The target is a HEAT repeat domain-containing protein from Mesorhizobium sp.

Target sequence: MRRHLLRFLDAGRTPSYQSRRSTLRVDAPPIPMTPQDMMSKLLEPGYEGDSELTFALQSEFHKGFPLENLRPLLMSGNLHTQAAAAFLVAEISPRLSFNMNCVVAEIADLLDSKIARIRFDAIEALLGCTTPADGAILGGVMLRLDDEHAGVRWRVTQFIALRNAGSYGSRWKMPPRCARNRRSRSF

Starting minibinder sequence: MSKEKKEQEELKEFLEFELKRALRRLAKGKNPPEAIEELKEVLEEMKKHGIQPSEEIIEMMRVILQ

A model of the two together, with the target as the first chain:
Amino acid sequence: MRRHLLRFLDAGRTPSYQSRRSTLRVDAPPIPMTPQDMMSKLLEPGYEGDSELTFALQSEFHKGFPLENLRPLLMSGNLHTQAAAAFLVAEISPRLSFNMNCVVAEIADLLDSKIARIRFDAIEALLGCTTPADGAILGGVMLRLDDEHAGVRWRVTQFIALRNAGSYGSRWKMPPRCARNRRSRSF
Amino acid sequence: MSKEKKEQEELKEFLEFELKRALRRLAKGKNPPEAIEELKEVLEEMKKHGIQPSEEIIEMMRVILQ
């Protein structure tokens, strides 16, 4: 059951393009590459997107690969590389790395991307790595209330709602816990 | 197409992508409380807009949630 389920979930999905089913893969985890090799592949001038490579690199960040390595991906002139970077910053749990302050400026620059999915992912990531003191970045997010893409506008409304509710332990910050039981998670 | 239909299709595309993202997290056992909240949020948004999940998404939810 679980093997069948995992195969079902991974089949035919690439993060950048068509959502229709492609050839099923049995062997999702074995890219026998170092995280540095993965970075080199993503940064190749002809990179055209590879969801399995992106998921493998996500796993390496989970294992402790330094978050600063997101910077060259976020700054890439290749939109496929930038889309992978945007996906990664949106996927990285605040609990895993406490914040992405080392790359918050590069994430904020993606708010002006011509690719709606990249703008969407940047807004999601910025909820987890900004505070009310980040006025200029927050202003950039608020400008997306008038975004041309309905999905991006929706993401901004959720950004606002989560901030107003004070849900700092929501799905991409910290788990909800009662305040008196909260351990110091100072980072 | 009409402006309203275009906007619903744009929203559906991104919301379904977010559903798959949350379902993938649940299936792998990573951050279950966050993934459940994301799933609920996205499903409520689809309901507000009269957007029906695709058959693929419904089957994924059936398999993963019970």
């Amino acid at each position: 059951m679980r093997r069948h389920l995992l195969r079902f979930l991974d089949a035919g999905r690439t993060p950048s393009y068509q959502s229709r089913r492609s050839t099923l893969r049995v062997d999702a985890p074995p890219i026998p590459m170092t995280p540095q090799d993965m970075m080199s592949k993503l940064l190749e001038p002809g990179y055209e997107g590879d969801s399995e490579l992106t998921f493998a690199l996500q796993s390496e960040f989970h294992k402790g690969f330094p978050l600063e390595n997101l910077r060259p991906l976020l700054m890439s002139g290749n939109l496929h590389t930038q889309a992978a970077a945007a996906f990664l910053v949106a996927e990285i749990s605040p609990r895993l790395s406490f914040n992405m302050n080392c790359v918050v400026a590069e994430i904020a620059d993606l708010l002006d991307s011509k690719i709606a999915r990249i703008r969407f992912d940047a807004i999601e990531a910025l909820l987890g790595c900004t505070t009310p003191a980040d006025g200029a970045i927050l202003g950039g997010v608020m400008l997306r209330l008038d975004d041309e893409h309905a999905g991006v506008r929706w993401r901004v409304t959720q950004f606002i709602a989560l901030r107003n509710a004070g849900s700092y332990g929501s799905r991409w910050k910290m788990p909800p816990r009662c305040a008196r039981n909260r351990r110091s998670r100072s980072f | 197409m009409s402006k309203e239909k275009k906007e619903q299709e744009e929203l559906k595309e991104f919301l379904e992508f977010e559903l798959k993202r949350a379902l993938r997290r649940l299936a792998k056992g990573k951050n279950p409380p966050e993934a459940i909240e994301e799933l609920k949020e996205v499903l409520e948004e689809m309901k507000k807009h009269g957007i029906q999940p695709s058959e693929e998404i419904i089957e994924m939810m059936r398999v993963i949630l019970q």

All structures and binding effects described here are computed predictions, not measurements.

Assessing E10W first, the binder is predicted to fall far short of the starting sequence. Binder E10 rests against target H149 and hydrogen-bonds to the backbone of A150. Tryptophan keeps the H149 contact but loses the hydrogen bond, and the distant contact between binder V63 and target L5 also goes. This spot probably suits a small hydrogen-bonding group better than a bulky ring. The mutation is dropped.

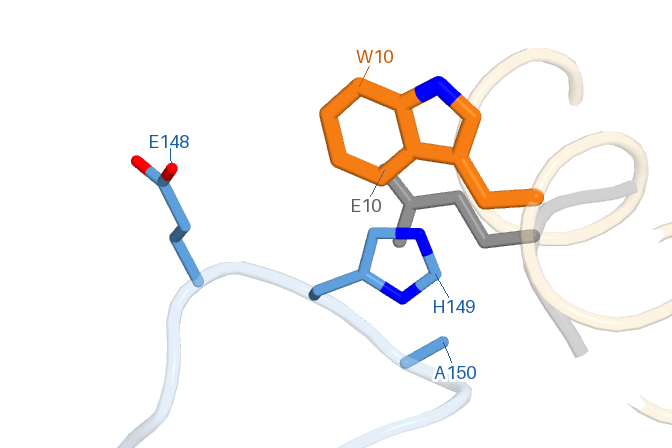
E10W beside target E148, H149 and A150, with the old side chain in gray, the new one in orange and target residues in blue. Dashes in these pictures mark polar contacts in a single prediction; some don't hold up in repeat predictions, and the text doesn't count them.

The predicted grip of the R21K variant on the target tightens. In helix 1, arginine forms salt bridges with target E91 and D121. With a shift in pose, lysine bridges E91 and E124 and leans on F87, although it also comes near the positive R117. Its slimmer tip may fit this acidic cluster better while preserving the charge. This becomes the parent sequence.

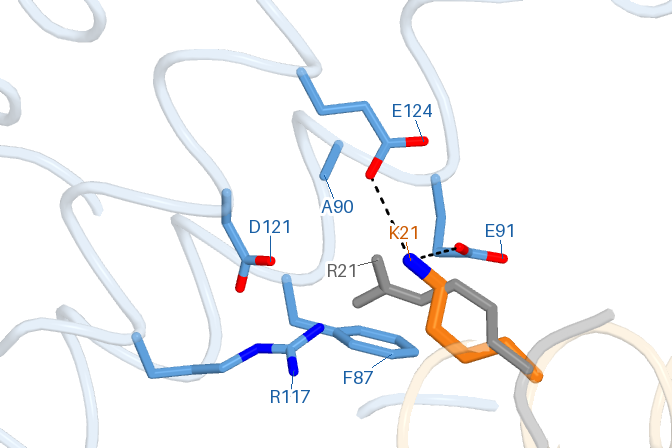
R21K among target F87, E91, R117, D121 and E124.

With K30R+E41V, predicted binding improves. Neither original residue has a steady target contact. In the binder's loop, R30 now hydrogen-bonds to target S59 and lies against H62, while V41 in helix 2 just grazes W154, Q158 and R171. Binder K21 also picks up a salt bridge to D121. Arginine's reach and hydrogen-bonding capacity could explain the gain, but the mutations cannot be credited separately. Both join the parent sequence.

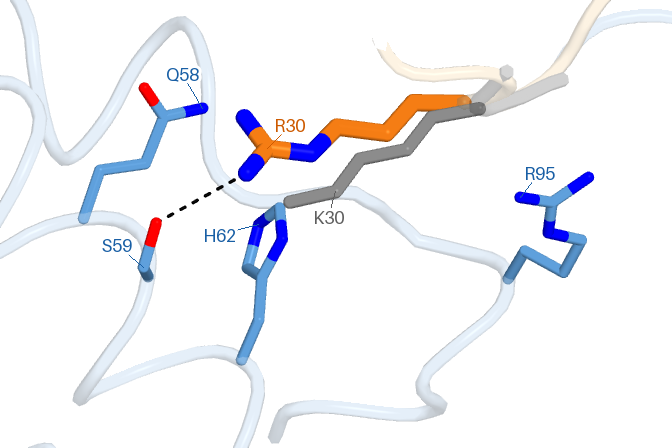
K30R near target Q58, S59, H62 and R95, with the old binder laid onto the new pose.

As for E7R+L11F, the model has it binding more loosely than the parent. Reversing the charge at binder position 7 removes a salt bridge to target R153 and a contact with A150. F11 keeps leucine's contact with W154 and adds A150 and G151, but neighboring binder E10 loses its hold on H149 and A150. New helix 2 contacts with target R95 and W154 apparently do not make up for this. Neither mutation is kept.

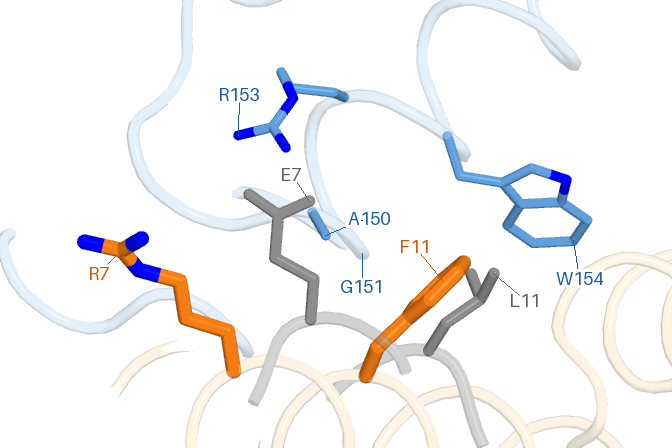
E7R+L11F beside target A150, G151, R153 and W154.

The F14Y+V42H variant is predicted to underperform the parent by a wide margin. Binder F14 nestles among target A116, R117, F120, H149 and G151. Tyrosine keeps these neighbors and hydrogen-bonds to the R117 backbone, while H42 meets W154 more fully than valine does. However, the pose moves and binder K21 loses its bridge to D121. The added polar groups may be awkward to accommodate, but the contacts do not clearly explain so large a drop. The parent stays.

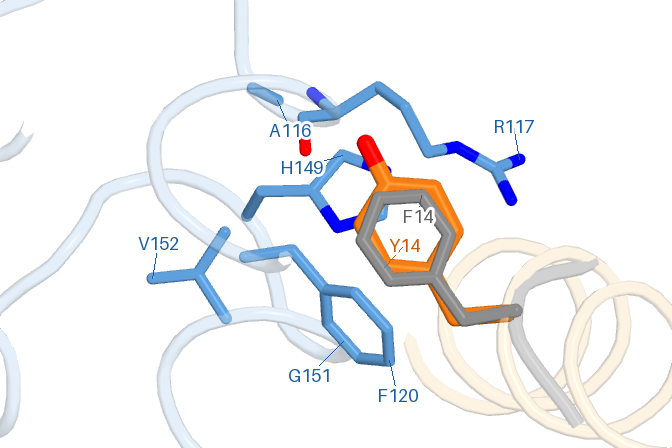
F14Y among target A116, R117, F120, H149 and G151, with the old binder laid onto the new pose.

The modelled grip of L11Y+R25A loosens sharply. Tyrosine at binder position 11 touches target A150 and G151 but gives up W154, and alanine cannot replace R25's salt bridges to E91 and E124. Binder E7 also loses A150 and R153, and E10 loses H149. As with L11F, a ring at position 11 may crowd the start of helix 1, though the missing charge could matter as much or more. Both mutations are discarded.

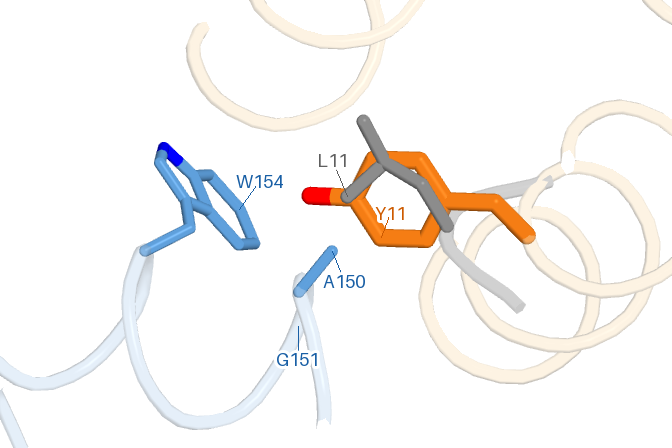
L11Y beside target A150, G151 and W154.

With E18Y+P32Y, predicted binding suffers. Binder E18 sits against target F120 in a patch of mixed charge, bridging R117 and R155 but lying close to the acidic D121 and E124. Tyrosine trades those salt bridges for a hydrogen bond to R155 and contact with E124 and W154. Position 32 has no steady target contact either way. The pose shifts, and binder E7 and R24 lose contacts with A150 and Q58, respectively. Either the bulk at 18 or the loss of proline at the start of helix 2 could be responsible. The parent is unchanged.

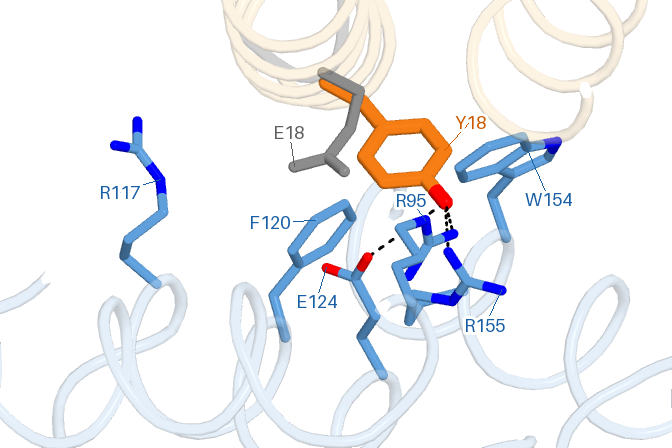
E18Y near target R117, F120, E124, W154 and R155.

K5E+F14L is expected to bind about as tightly as the parent. Binder position 5 stays clear of the target with either charge. Leucine at 14 loses target A116 but still reaches R117, F120, H149 and G151. Nearby, binder E13 gains a hydrogen bond to H149 and F17 gains contact with F120 and D121, while E18 loses its R117 salt bridge. A smaller hydrophobic residue seems adequate here, but the pair is not adopted.

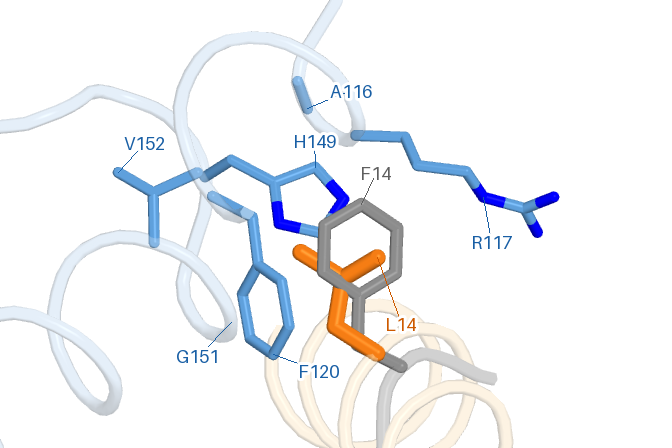
F14L among target A116, R117, F120, H149 and G151.

The K21E+N31Q variant scores far below the parent in predicted binding. Glutamate at binder position 21 still touches target F87, but it gives up the salt bridges to E91, D121 and E124 and puts a negative charge beside E91. In the loop, glutamine loses N31's hydrogen bond to R95 and only brushes P94 and R171. The pose also shifts. Charge reversal at the acidic cluster is the likelier cause, though it is not tested alone. Neither mutation is retained.

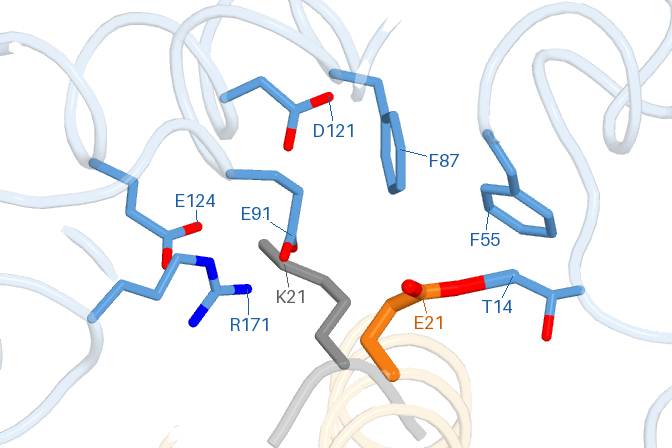
K21E near target F87, E91, D121 and E124.

The computed grip of E18N+E34K neither tightens nor loosens. Asparagine at binder position 18 stays against target F120 and hydrogen-bonds to R155, shedding both glutamate's salt bridges and its repulsion from D121 and E124. Those effects may roughly cancel. Position 34 goes from skimming R171 and K173 to no steady contact. The parent carries on.

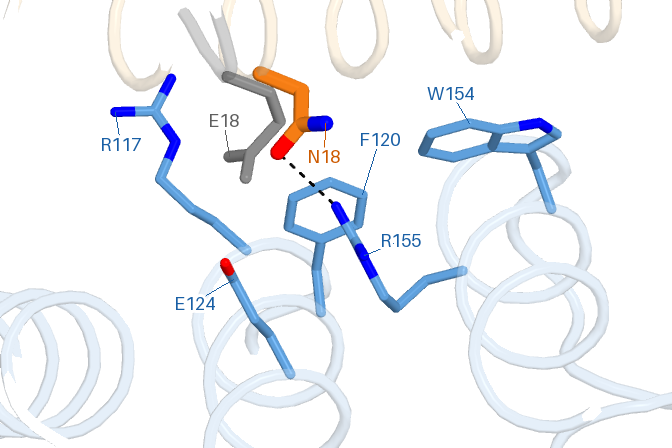
E18N near target R117, F120, E124 and R155.

With N31D+E56S, predicted binding is essentially unaffected. Aspartate in the binder's loop turns the hydrogen bond with target R95 into a salt bridge and adds a hydrogen bond to S93. In helix 3, S56 touches target F8, where glutamate has no steady partner. These additions bring no clear gain, perhaps because water competes for the loop's polar contacts. They are not carried forward.

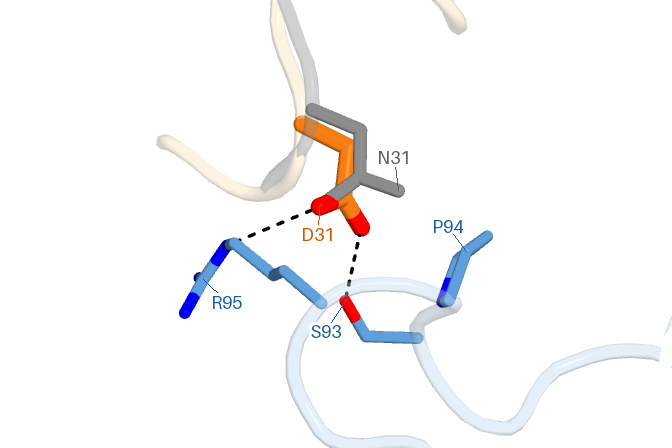
N31D beside target S93, P94 and R95.

As for V41I+M60Y, it is modelled to bind much like the parent. Isoleucine at binder position 41 makes firmer contact with target W154 and Q158. Tyrosine reaches target L6 and L9, whereas M60 has no steady contact, and binder F17 now touches target R13. The contacts do not explain why this extra packing gives no benefit. The parent stays as it is.

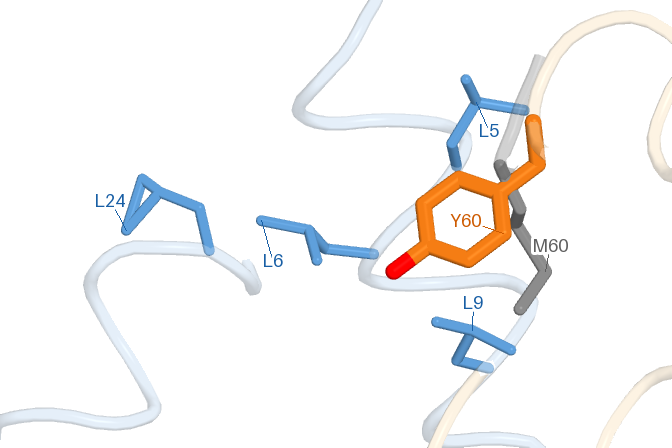
M60Y near target L5, L6, L9 and L24.

The F17Y+E18Q variant is predicted to outperform the parent. Binder F17 lies against target F87 and R117, whereas tyrosine lies against R117, F120 and D121 and hydrogen-bonds to D121. Glutamine at 18 keeps F120 and gives up glutamate's salt bridges, but replaces the repulsion from the acidic cluster with a hydrogen bond to E124. As the pose adjusts, binder V42 settles onto W154 and K21 no longer sits close to R117. Neutral hydrogen-bond donors plausibly suit these acids, although the E18N variant suggests that removing the charge may not be enough. The pair enters the parent sequence, with the credit undivided.

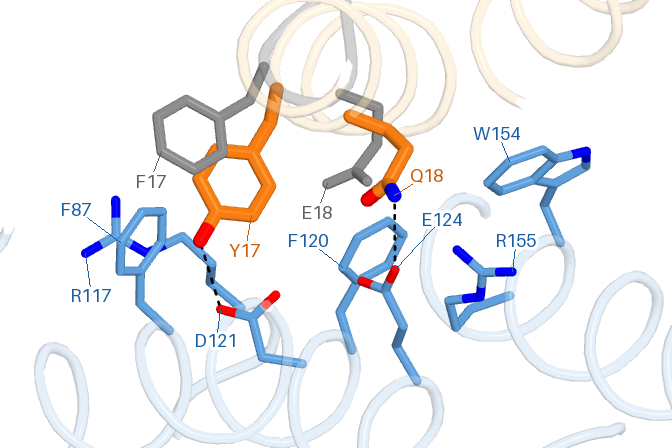
F17Y+E18Q among target F87, R117, F120, D121, E124 and R155.

On this new parent, F14L+N31D leaves the predicted grip about the same. Binder L14 again loses only target A116 from its set of neighbors, and D31 again bonds to S93 and R95. Binder E13 and R30 gain hydrogen bonds to H149 and Q58, respectively. Both mutations appear tolerated, but neither is kept.

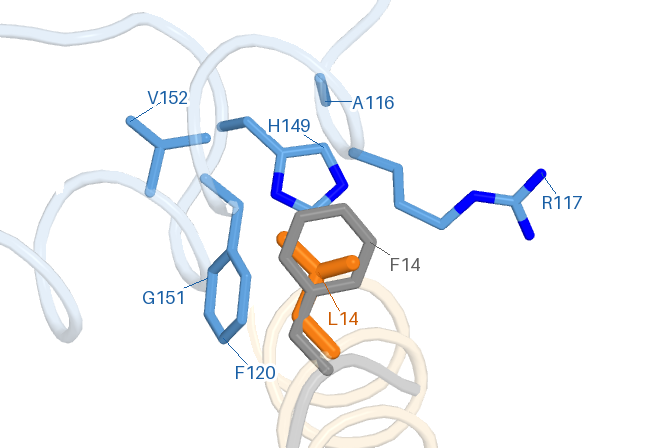
F14L beside target A116, R117, F120, H149 and G151.

With F14L alone, modelled binding is again essentially unaffected. The A116 contact goes, while binder E10 gains contact with target A150 and E13 hydrogen-bonds to H149. With no second mutation to mask its effect, this is the clearest evidence that position 14 does not require an aromatic ring. The parent retains F14.

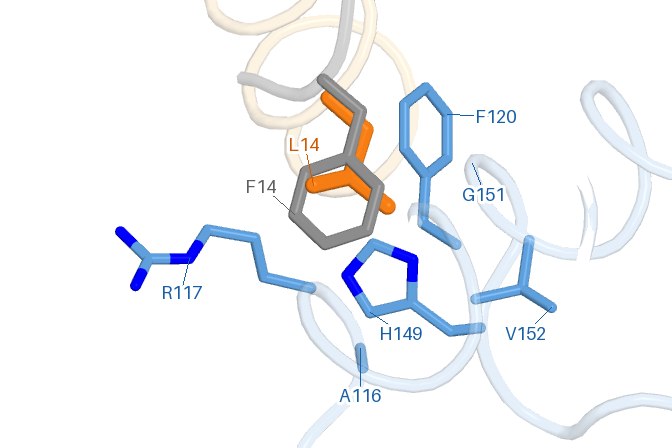
F14L among target A116, R117, F120, H149 and G151.

E7D+E10D is expected to bind just about as well as the parent. Binder D7 preserves the contact with target A150 and the salt bridge to R153. D10 keeps H149 and the hydrogen bond to the A150 backbone, and binder E13 adds one to H149. The acidic group seems to matter more than its exact reach. The parent is retained.

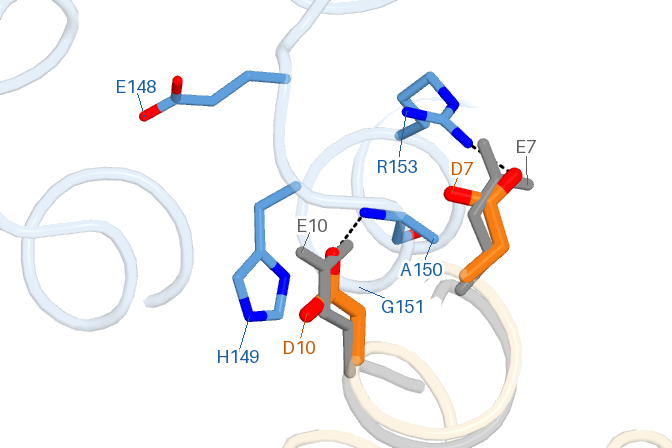
E7D+E10D beside target H149, A150, G151 and R153.

The best design overall is R21K+K30R+E41V+F17Y+E18Q. It is predicted to bind far better than the starting sequence, and its interface is modelled with confidence.

Final sequence: MSKEKKEQEELKEFLEYQLKKALRRLAKGRNPPEAIEELKVVLEEMKKHGIQPSEEIIEMMRVILQ

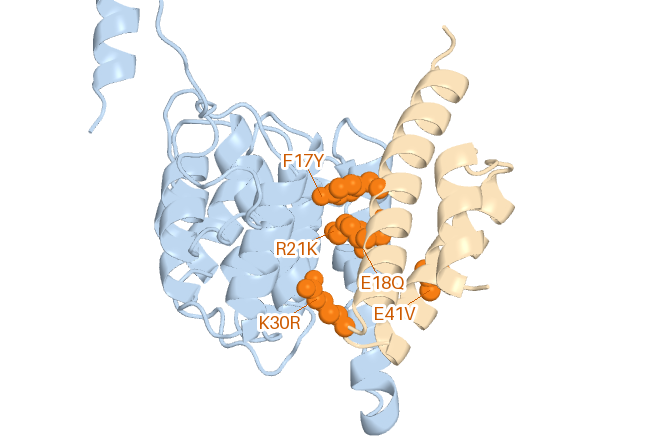
The final complex, with the target in pale blue, the binder in pale orange and side chains that differ from the start as orange spheres.

The predictions favor a binder whose first helix carries most of the interface. Near its start, they favor glutamate or aspartate at positions 7 and 10, serving target R153 and the A150 backbone. Next come hydrophobic residues: leucines at 11 and 15 against target W154, and phenylalanine or leucine at 14 beside F120. Further along, the target's acidic E91, D121 and E124 are best met by positive charge at binder 21 and 25, with lysine preferred over arginine at 21, and by the neutral donor pair Y17 and Q18.

Around that core, the favored design places binder R24 against target F55, loop residues R30 and N31 against H62 and R95, and V42 and E45 against W154. V41 arrives together with R30 but has no steady contact in the final model. Extra contacts from position 31 or helix 3 bring no predicted gain.

The clearest thing to avoid is tryptophan at binder position 10. The predictions also disfavor variants that reverse the charge at 7 or 21, remove it at 25, put an aromatic ring at 11, or put tyrosine at 14 or 18, though each of those is seen only alongside a second mutation.